# Substitutions in a minibinder against a GrpB family protein

The target is a GrpB family protein from Paenibacillus.

Target sequence: MLGLTKGNVHIHNYDPYYVKFFHEEKAILTPILGERVIDIQHVGSTAIGIQAKPIVDIAVGLNDLGDISTFNDKRLREHQYYRLQVQLPDEVVYAKFSSLENLVKTHFLHVVAHNSEKWKALLIFRDQLRANPNLAQEYVELKQRLAVLYSNDELAYTAGKEAFVKKVIQDFRSNNS

Starting binder sequence: RDMSEPALTRDILSLKEAIRIANDLKLDGTGKSKRDIKRLEKLIKKLKREIAESIAYLRRKAQ

Modelled complex:
Amino acid sequence: MLGLTKGNVHIHNYDPYYVKFFHEEKAILTPILGERVIDIQHVGSTAIGIQAKPIVDIAVGLNDLGDISTFNDKRLREHQYYRLQVQLPDEVVYAKFSSLENLVKTHFLHVVAHNSEKWKALLIFRDQLRANPNLAQEYVELKQRLAVLYSNDELAYTAGKEAFVKKVIQDFRSNNS
Amino acid sequence: RDMSEPALTRDILSLKEAIRIANDLKLDGTGKSKRDIKRLEKLIKKLKREIAESIAYLRRKAQ
């Protein structure tokens, strides 16, 4: 089952159906997002195949992030996608809601420039953990500890993961210069 | 109900999110969105009430 209410941090066992949910969503999104989209990738823990919050993370790569102005936000809202107010450098986030009564989110779209460091970081992190089971296990254990510490504080949970994510990406880049 | 500072922060963020979504749907002006707007307005009213209660609780606890 997909979905988590805002601010709740509950880690679920991996469900192989997450791959199917991604492909279904990509098929829905492709005609909506238009031809300025270069690539759409399954990212995050549900793409790695480890314990995670039951939410599908999707990277959407534009040639230039300014091309986001071509997105039909009204049409996205007709498909339950809403642009979030969070201000991030070099990234815009949409969330798909399965319930507006409880603000239950099922998917996040991470819209970035396809050639950006953010795009590369998302793919490097996924691919490194897919390839390195011990590294993936370290991440699972970190997330389990953070979920206990910050069970109702999604922002603190997210911040607690950042050092690990940065280290994985930095180690890859150092080895593949 | 959890009235801690992190829960209050989450509720404030949820209120802002619900208000933004409701406003966007009102601007869309479709019949499809009317039920969703009604649901969000009910949620907004509930969140405003609960936030006010949590603020009062935390102020008393801090004294």

All structures and outcomes here are computed predictions, not laboratory measurements.

1. Asp28, in the binder's first helix, rests against target Lys74 and forms a salt bridge with target Arg77. What does leucine in place of Asp28 do?

Prediction: A large loss of affinity is expected, so the starting sequence remains the working design. The variant cannot be placed on the target with confidence. Leucine has no charge to offer Arg77, which suggests that the salt bridge helps anchor the binder.

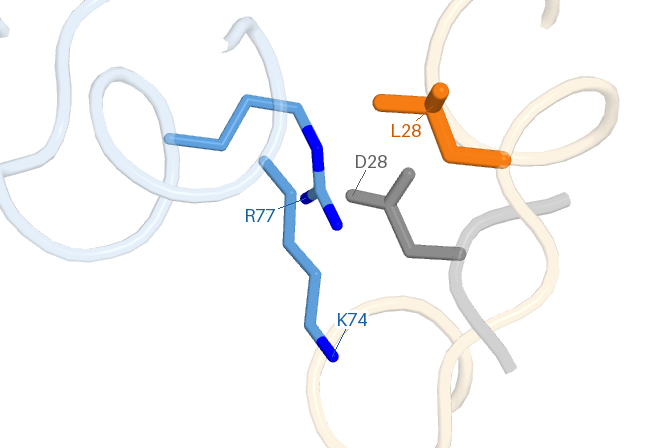
Leucine (orange) in place of Asp28 (gray), with target Lys74 and Arg77 in blue. The close-ups each come from a single predicted structure, whose polar contacts are dashed; the text counts only contacts that most of the models share.

2. Glu17, also in the first helix, lies against target Phe97 and pairs with target Lys105. How does the binder fare with arginine in place of Glu17?

Prediction: It is a poorer predicted binder, and Glu17 stays. The arginine touches target Leu84 and sits close to Lys105, while binder Arg10 loses contact with target Lys6. Turning an attraction between charges into a repulsion is the likely cause.

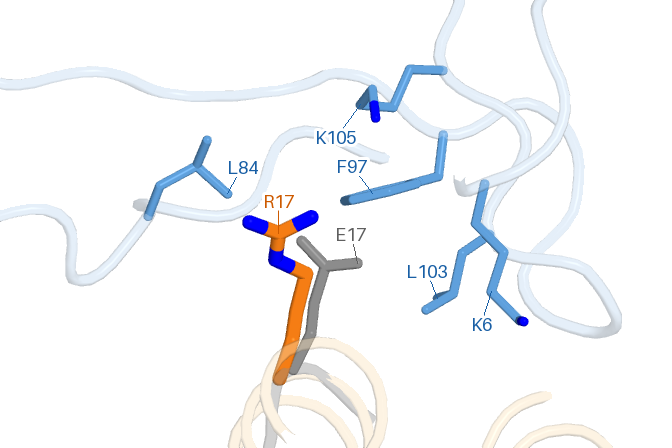
Arginine in place of Glu17, with target Lys6, Leu84, Phe97, Leu103 and Lys105.

3. Ser14 in the first helix only grazes target Lys6 and Leu103. What follows from aspartate in place of Ser14?

Prediction: The substitution is predicted to be tolerated, with no clear gain, and is not kept. Aspartate contacts both residues and forms a salt bridge with Lys6. That pairing may only just repay the cost of drawing the charges out of water.

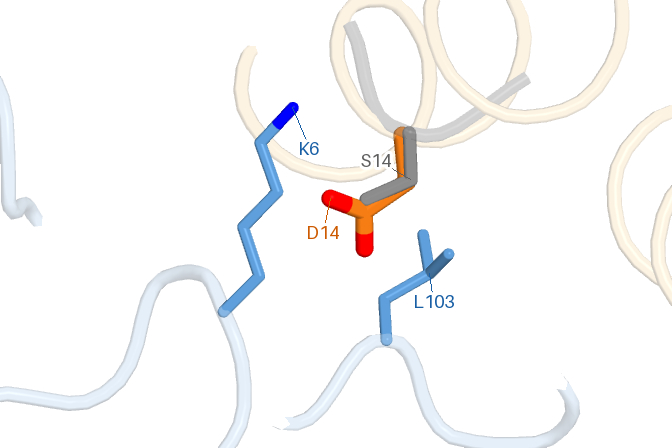
Aspartate in place of Ser14, with target Lys6 and Leu103.

4. Early in the first helix, Pro6 meets Asp153 in a target loop. Does histidine in place of Pro6 matter?

Prediction: Expected affinity is about the same, and proline stays. Histidine also lies against Asp153, so either ring seems able to supply this contact.

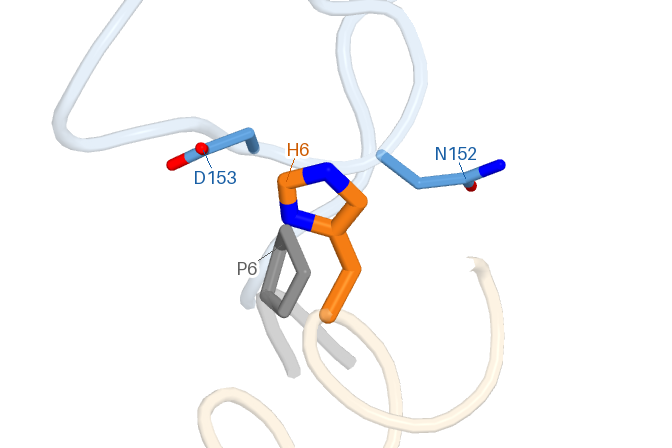
Histidine in place of Pro6, with target Asn152 and Asp153.

5. The binder's small, polar Ser14 still makes only glancing contact with target Lys6 and Leu103. What about isoleucine in place of Ser14?

Prediction: This is expected to reduce affinity and is set aside. Isoleucine contacts Lys6, and binder Arg20 gains a hydrogen bond to the backbone of target Arg83, but binder Arg10 loses its contact with Lys6. The bulkier side chain may disturb the fit around that lysine.

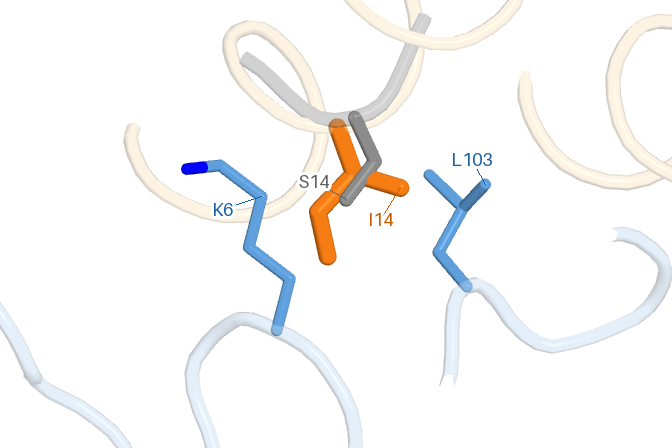
Isoleucine in place of Ser14, with target Lys6 and Leu103.

6. Asp24 in the first helix leans on Arg77 in a target helix. What is the effect of glutamine in place of Asp24?

Prediction: It is expected to enhance affinity, and Gln24 enters the working design. Glutamine touches target Arg77 and Tyr82 and hydrogen bonds to the backbone of target Arg83, although binder Pro6 loses contact with target Asp153. The longer side chain probably helps by carrying an amide within reach of the target's strand.

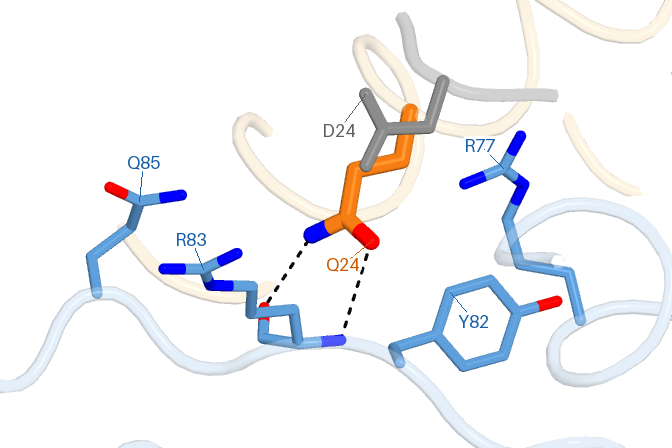
Glutamine in place of Asp24, with target Arg77, Tyr82, Arg83 and Gln85.

7. Gly31, near the start of the binder's second helix, has no lasting contact with the target. What happens with alanine in place of Gly31?

Prediction: The result is a far poorer predicted binder, so glycine stays. Alanine makes no lasting contact either, but the binder shifts on the target, and its Glu17 loses the contact and salt bridge it has with target Lys6 in the working design. Glycine may permit a backbone shape or close helix packing that a methyl group disrupts.

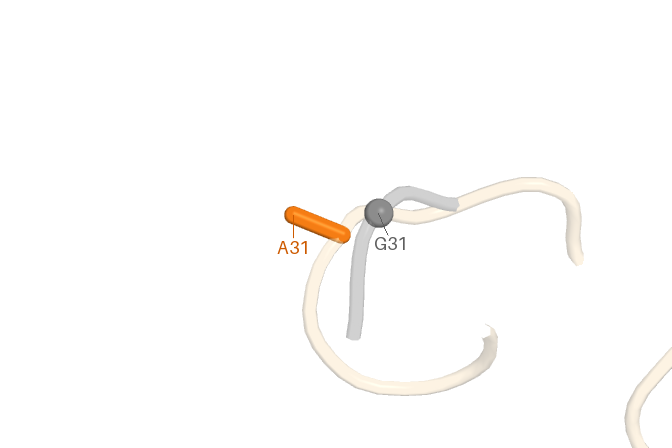
Alanine in place of Gly31, with no target residue near enough to draw.

8. Binder Gln24 touches target Arg77 and Tyr82 and bonds to the backbone of Arg83. How does glutamate in place of Gln24 compare?

Prediction: This round brings a predicted loss, and Gln24 is retained. Glutamate hardly engages those residues, and binder Glu17 loses its salt bridge with target Lys6. New hydrogen bonds elsewhere (binder Arg20 to the Arg83 backbone, the binder's Asp28 backbone to target Lys74) and a contact between binder Leu43 and target Glu101 do not compensate. Both acids fare worse than glutamine, suggesting that the site needs a hydrogen bond donor as well as reach.

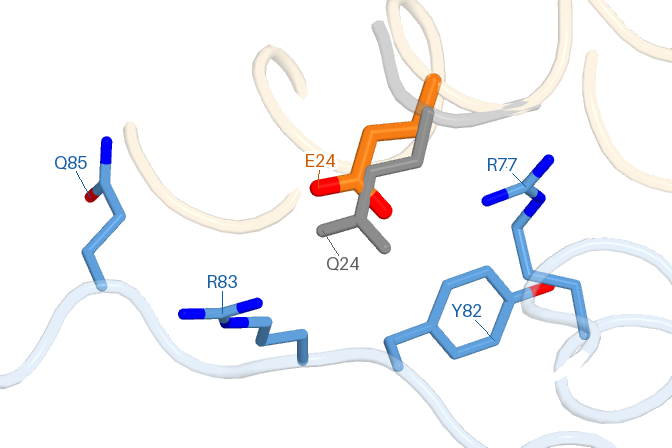
Glutamate in place of Gln24, with target Arg77, Tyr82, Arg83 and Gln85.

9. Ile21 in the first helix sits against target Tyr82, Phe97 and Leu100. What comes of asparagine in place of Ile21?

Prediction: The substitution is predicted to be severely damaging and is dropped. No reliable arrangement of the complex emerges. A polar amide probably cannot stand in for isoleucine against this aromatic and aliphatic patch.

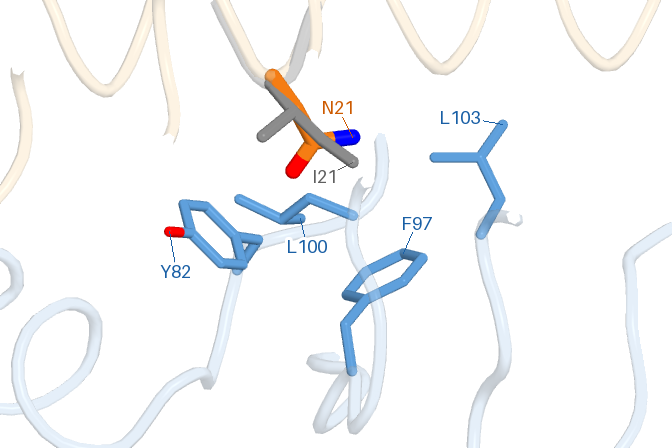
Asparagine in place of Ile21, overlaid on the working design's pose, with target Tyr82, Phe97, Leu100 and Leu103.

10. Arg39 in the second helix contacts Glu101 in a target loop and forms a salt bridge with it. What does isoleucine in place of Arg39 do?

Prediction: It gives a better predicted binder, and Ile39 is carried forward. Isoleucine gives up the salt bridge but still touches Glu101 and now meets target Leu100. Covering that leucine may be worth more than a charge pair that competes with water.

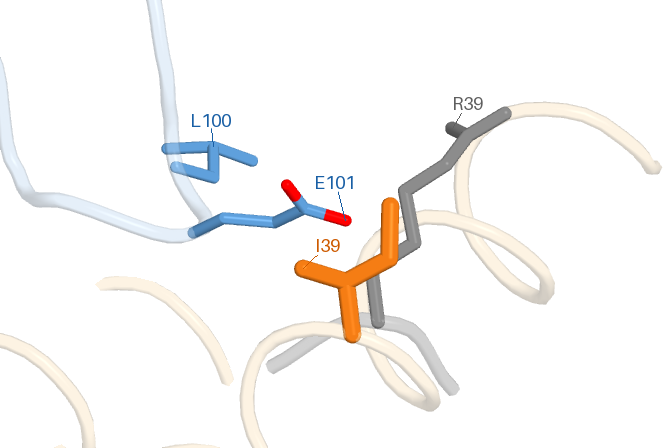
Isoleucine in place of Arg39, with target Leu100 and Glu101.

11. Arg20 in the first helix lies against target Gln85 and hydrogen bonds to it. How does serine in place of Arg20 fare?

Prediction: The change is predicted to be advantageous, and Ser20 joins the working design. Serine still touches Gln85, without the hydrogen bond. The contacts do not explain the gain, though a short side chain may cost less to hold in position than a long, flexible one.

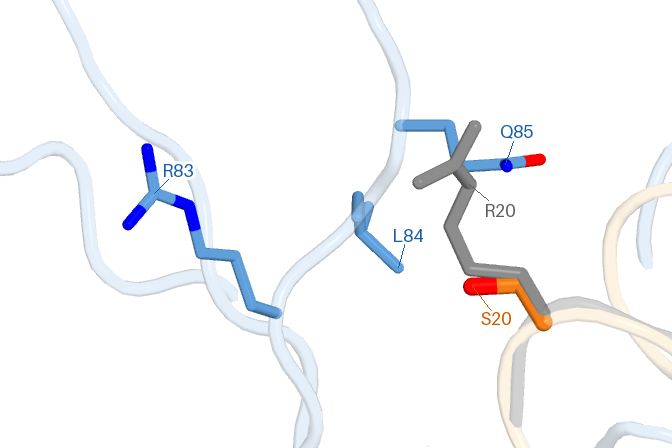
Serine in place of Arg20, with target Arg83, Leu84 and Gln85.

12. Leu40 in the second helix rests on target Leu100. What is the result of phenylalanine in place of Leu40?

Prediction: Affinity is expected to fall sharply, so leucine stays. The ring reaches target Leu100 and Leu103, but binder Ile21 and Ile39 both lose Leu100, and binder Pro6 loses a contact it currently has with target Asp153. The larger side chain probably crowds its neighbours off the hydrophobic patch.

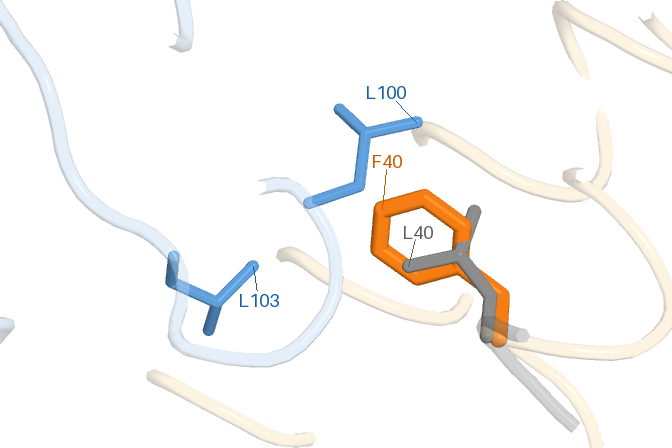
Phenylalanine in place of Leu40, with target Leu100 and Leu103.

13. Lys16 in the first helix just brushes target Gln85. Does histidine in place of Lys16 alter the outlook?

Prediction: There is little predicted change, and lysine is kept. Histidine's contact with Gln85 is equally faint, which suggests that this position lies at the margin of the interface.

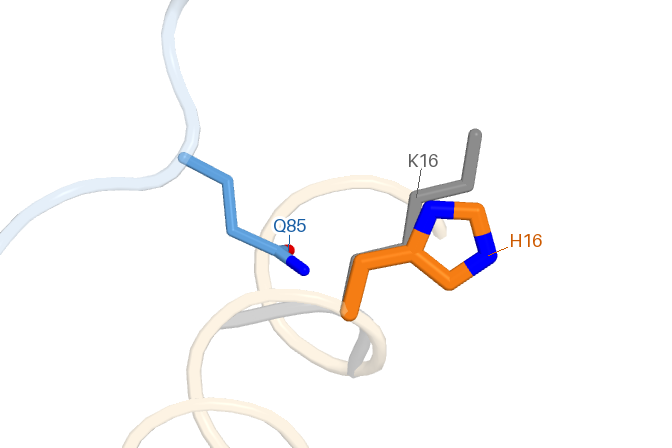
Histidine in place of Lys16, with target Gln85.

14. With binder Lys16 still skimming target Gln85, what does tyrosine in place of Lys16 do?

Prediction: It is predicted to be tolerated without benefit, leaving the working design unchanged. Even this large ring scarcely meets Gln85, so side chain identity appears to matter little here.

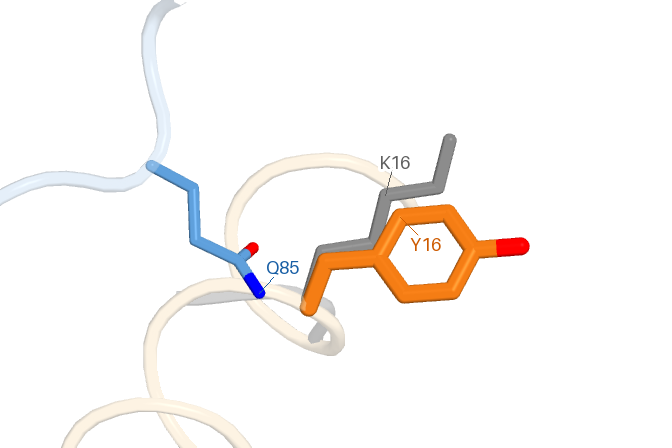
Tyrosine in place of Lys16, with target Gln85.

15. The working design now carries Gln24, Ile39 and Ser20, and its Ser14 lightly touches target Lys6 and Leu103. What does aspartate in place of Ser14 do in this setting?

Prediction: Expected affinity again stays about level, and serine remains. Aspartate contacts Leu103 without the Lys6 salt bridge of round 3, while binder Arg10 gains a hydrogen bond to the backbone of target Asn152. These contacts apparently add little overall.

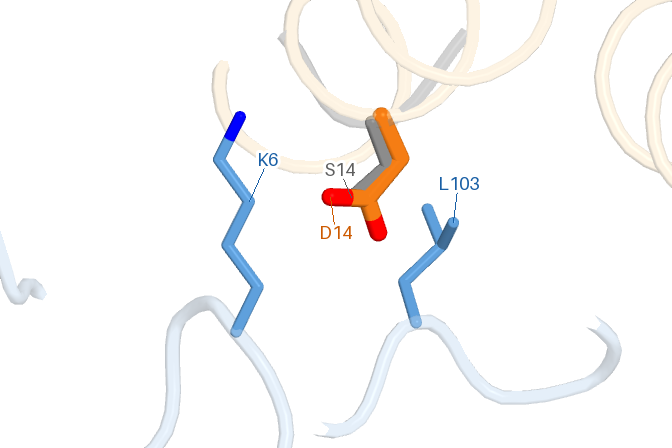
Aspartate in place of Ser14, with target Lys6 and Leu103.

16. Given the same faint contacts between binder Ser14 and target Lys6 and Leu103, how does valine in place of Ser14 compare?

Prediction: It is a comparable predicted binder and is not adopted. Valine contacts Lys6, binder Glu17 gains target Leu103, and binder Ile21 loses target Leu100. Valine may fit where the larger isoleucine fared worse, though the two are tried in different working designs.

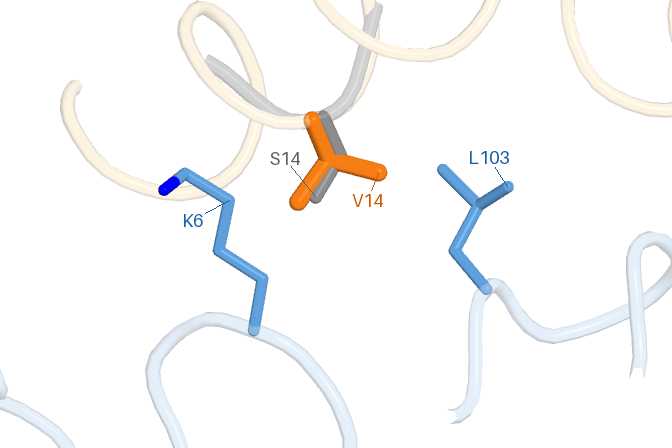
Valine in place of Ser14, with target Lys6 and Leu103.

The best design overall has glutamine in place of Asp24, isoleucine in place of Arg39 and serine in place of Arg20. It is a far better predicted binder than the start, and its interface is modelled with confidence.

Final binder sequence: RDMSEPALTRDILSLKEAISIANQLKLDGTGKSKRDIKILEKLIKKLKREIAESIAYLRRKAQ

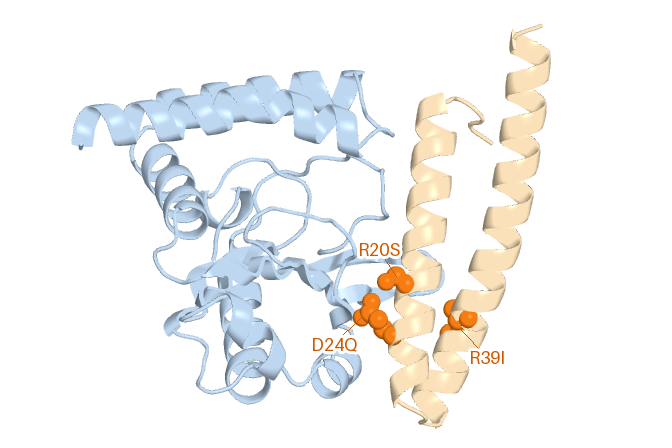
The final complex, with the target in pale blue, the binder in pale orange and the side chains that differ from the start as orange spheres.

Against this target, the predictions favor a closely fitted hydrophobic centre. Binder Ile21 covers target Tyr82, Phe97 and Leu100, with binder Ile39 and Leu40 also on Leu100. Binder Leu25 and Leu43, which are not varied, extend the patch over target Tyr82 and Leu103.

Around that centre, they favor acids at binder positions 17 (facing target Lys6 and Lys105) and 28 (facing target Arg77), and a glutamine at 24 that can bond to the backbone of target Arg83. Serine is preferred to arginine at 20, and glycine to alanine at 31. Binder positions 6 and 16 accept the substitutions tried, and 14 accepts serine, aspartate or valine. The changes to avoid are a polar residue at 21, an aromatic ring at 40, reversed charge at 17, lost charge at 28, an acid at 24, isoleucine at 14 and added bulk at 31.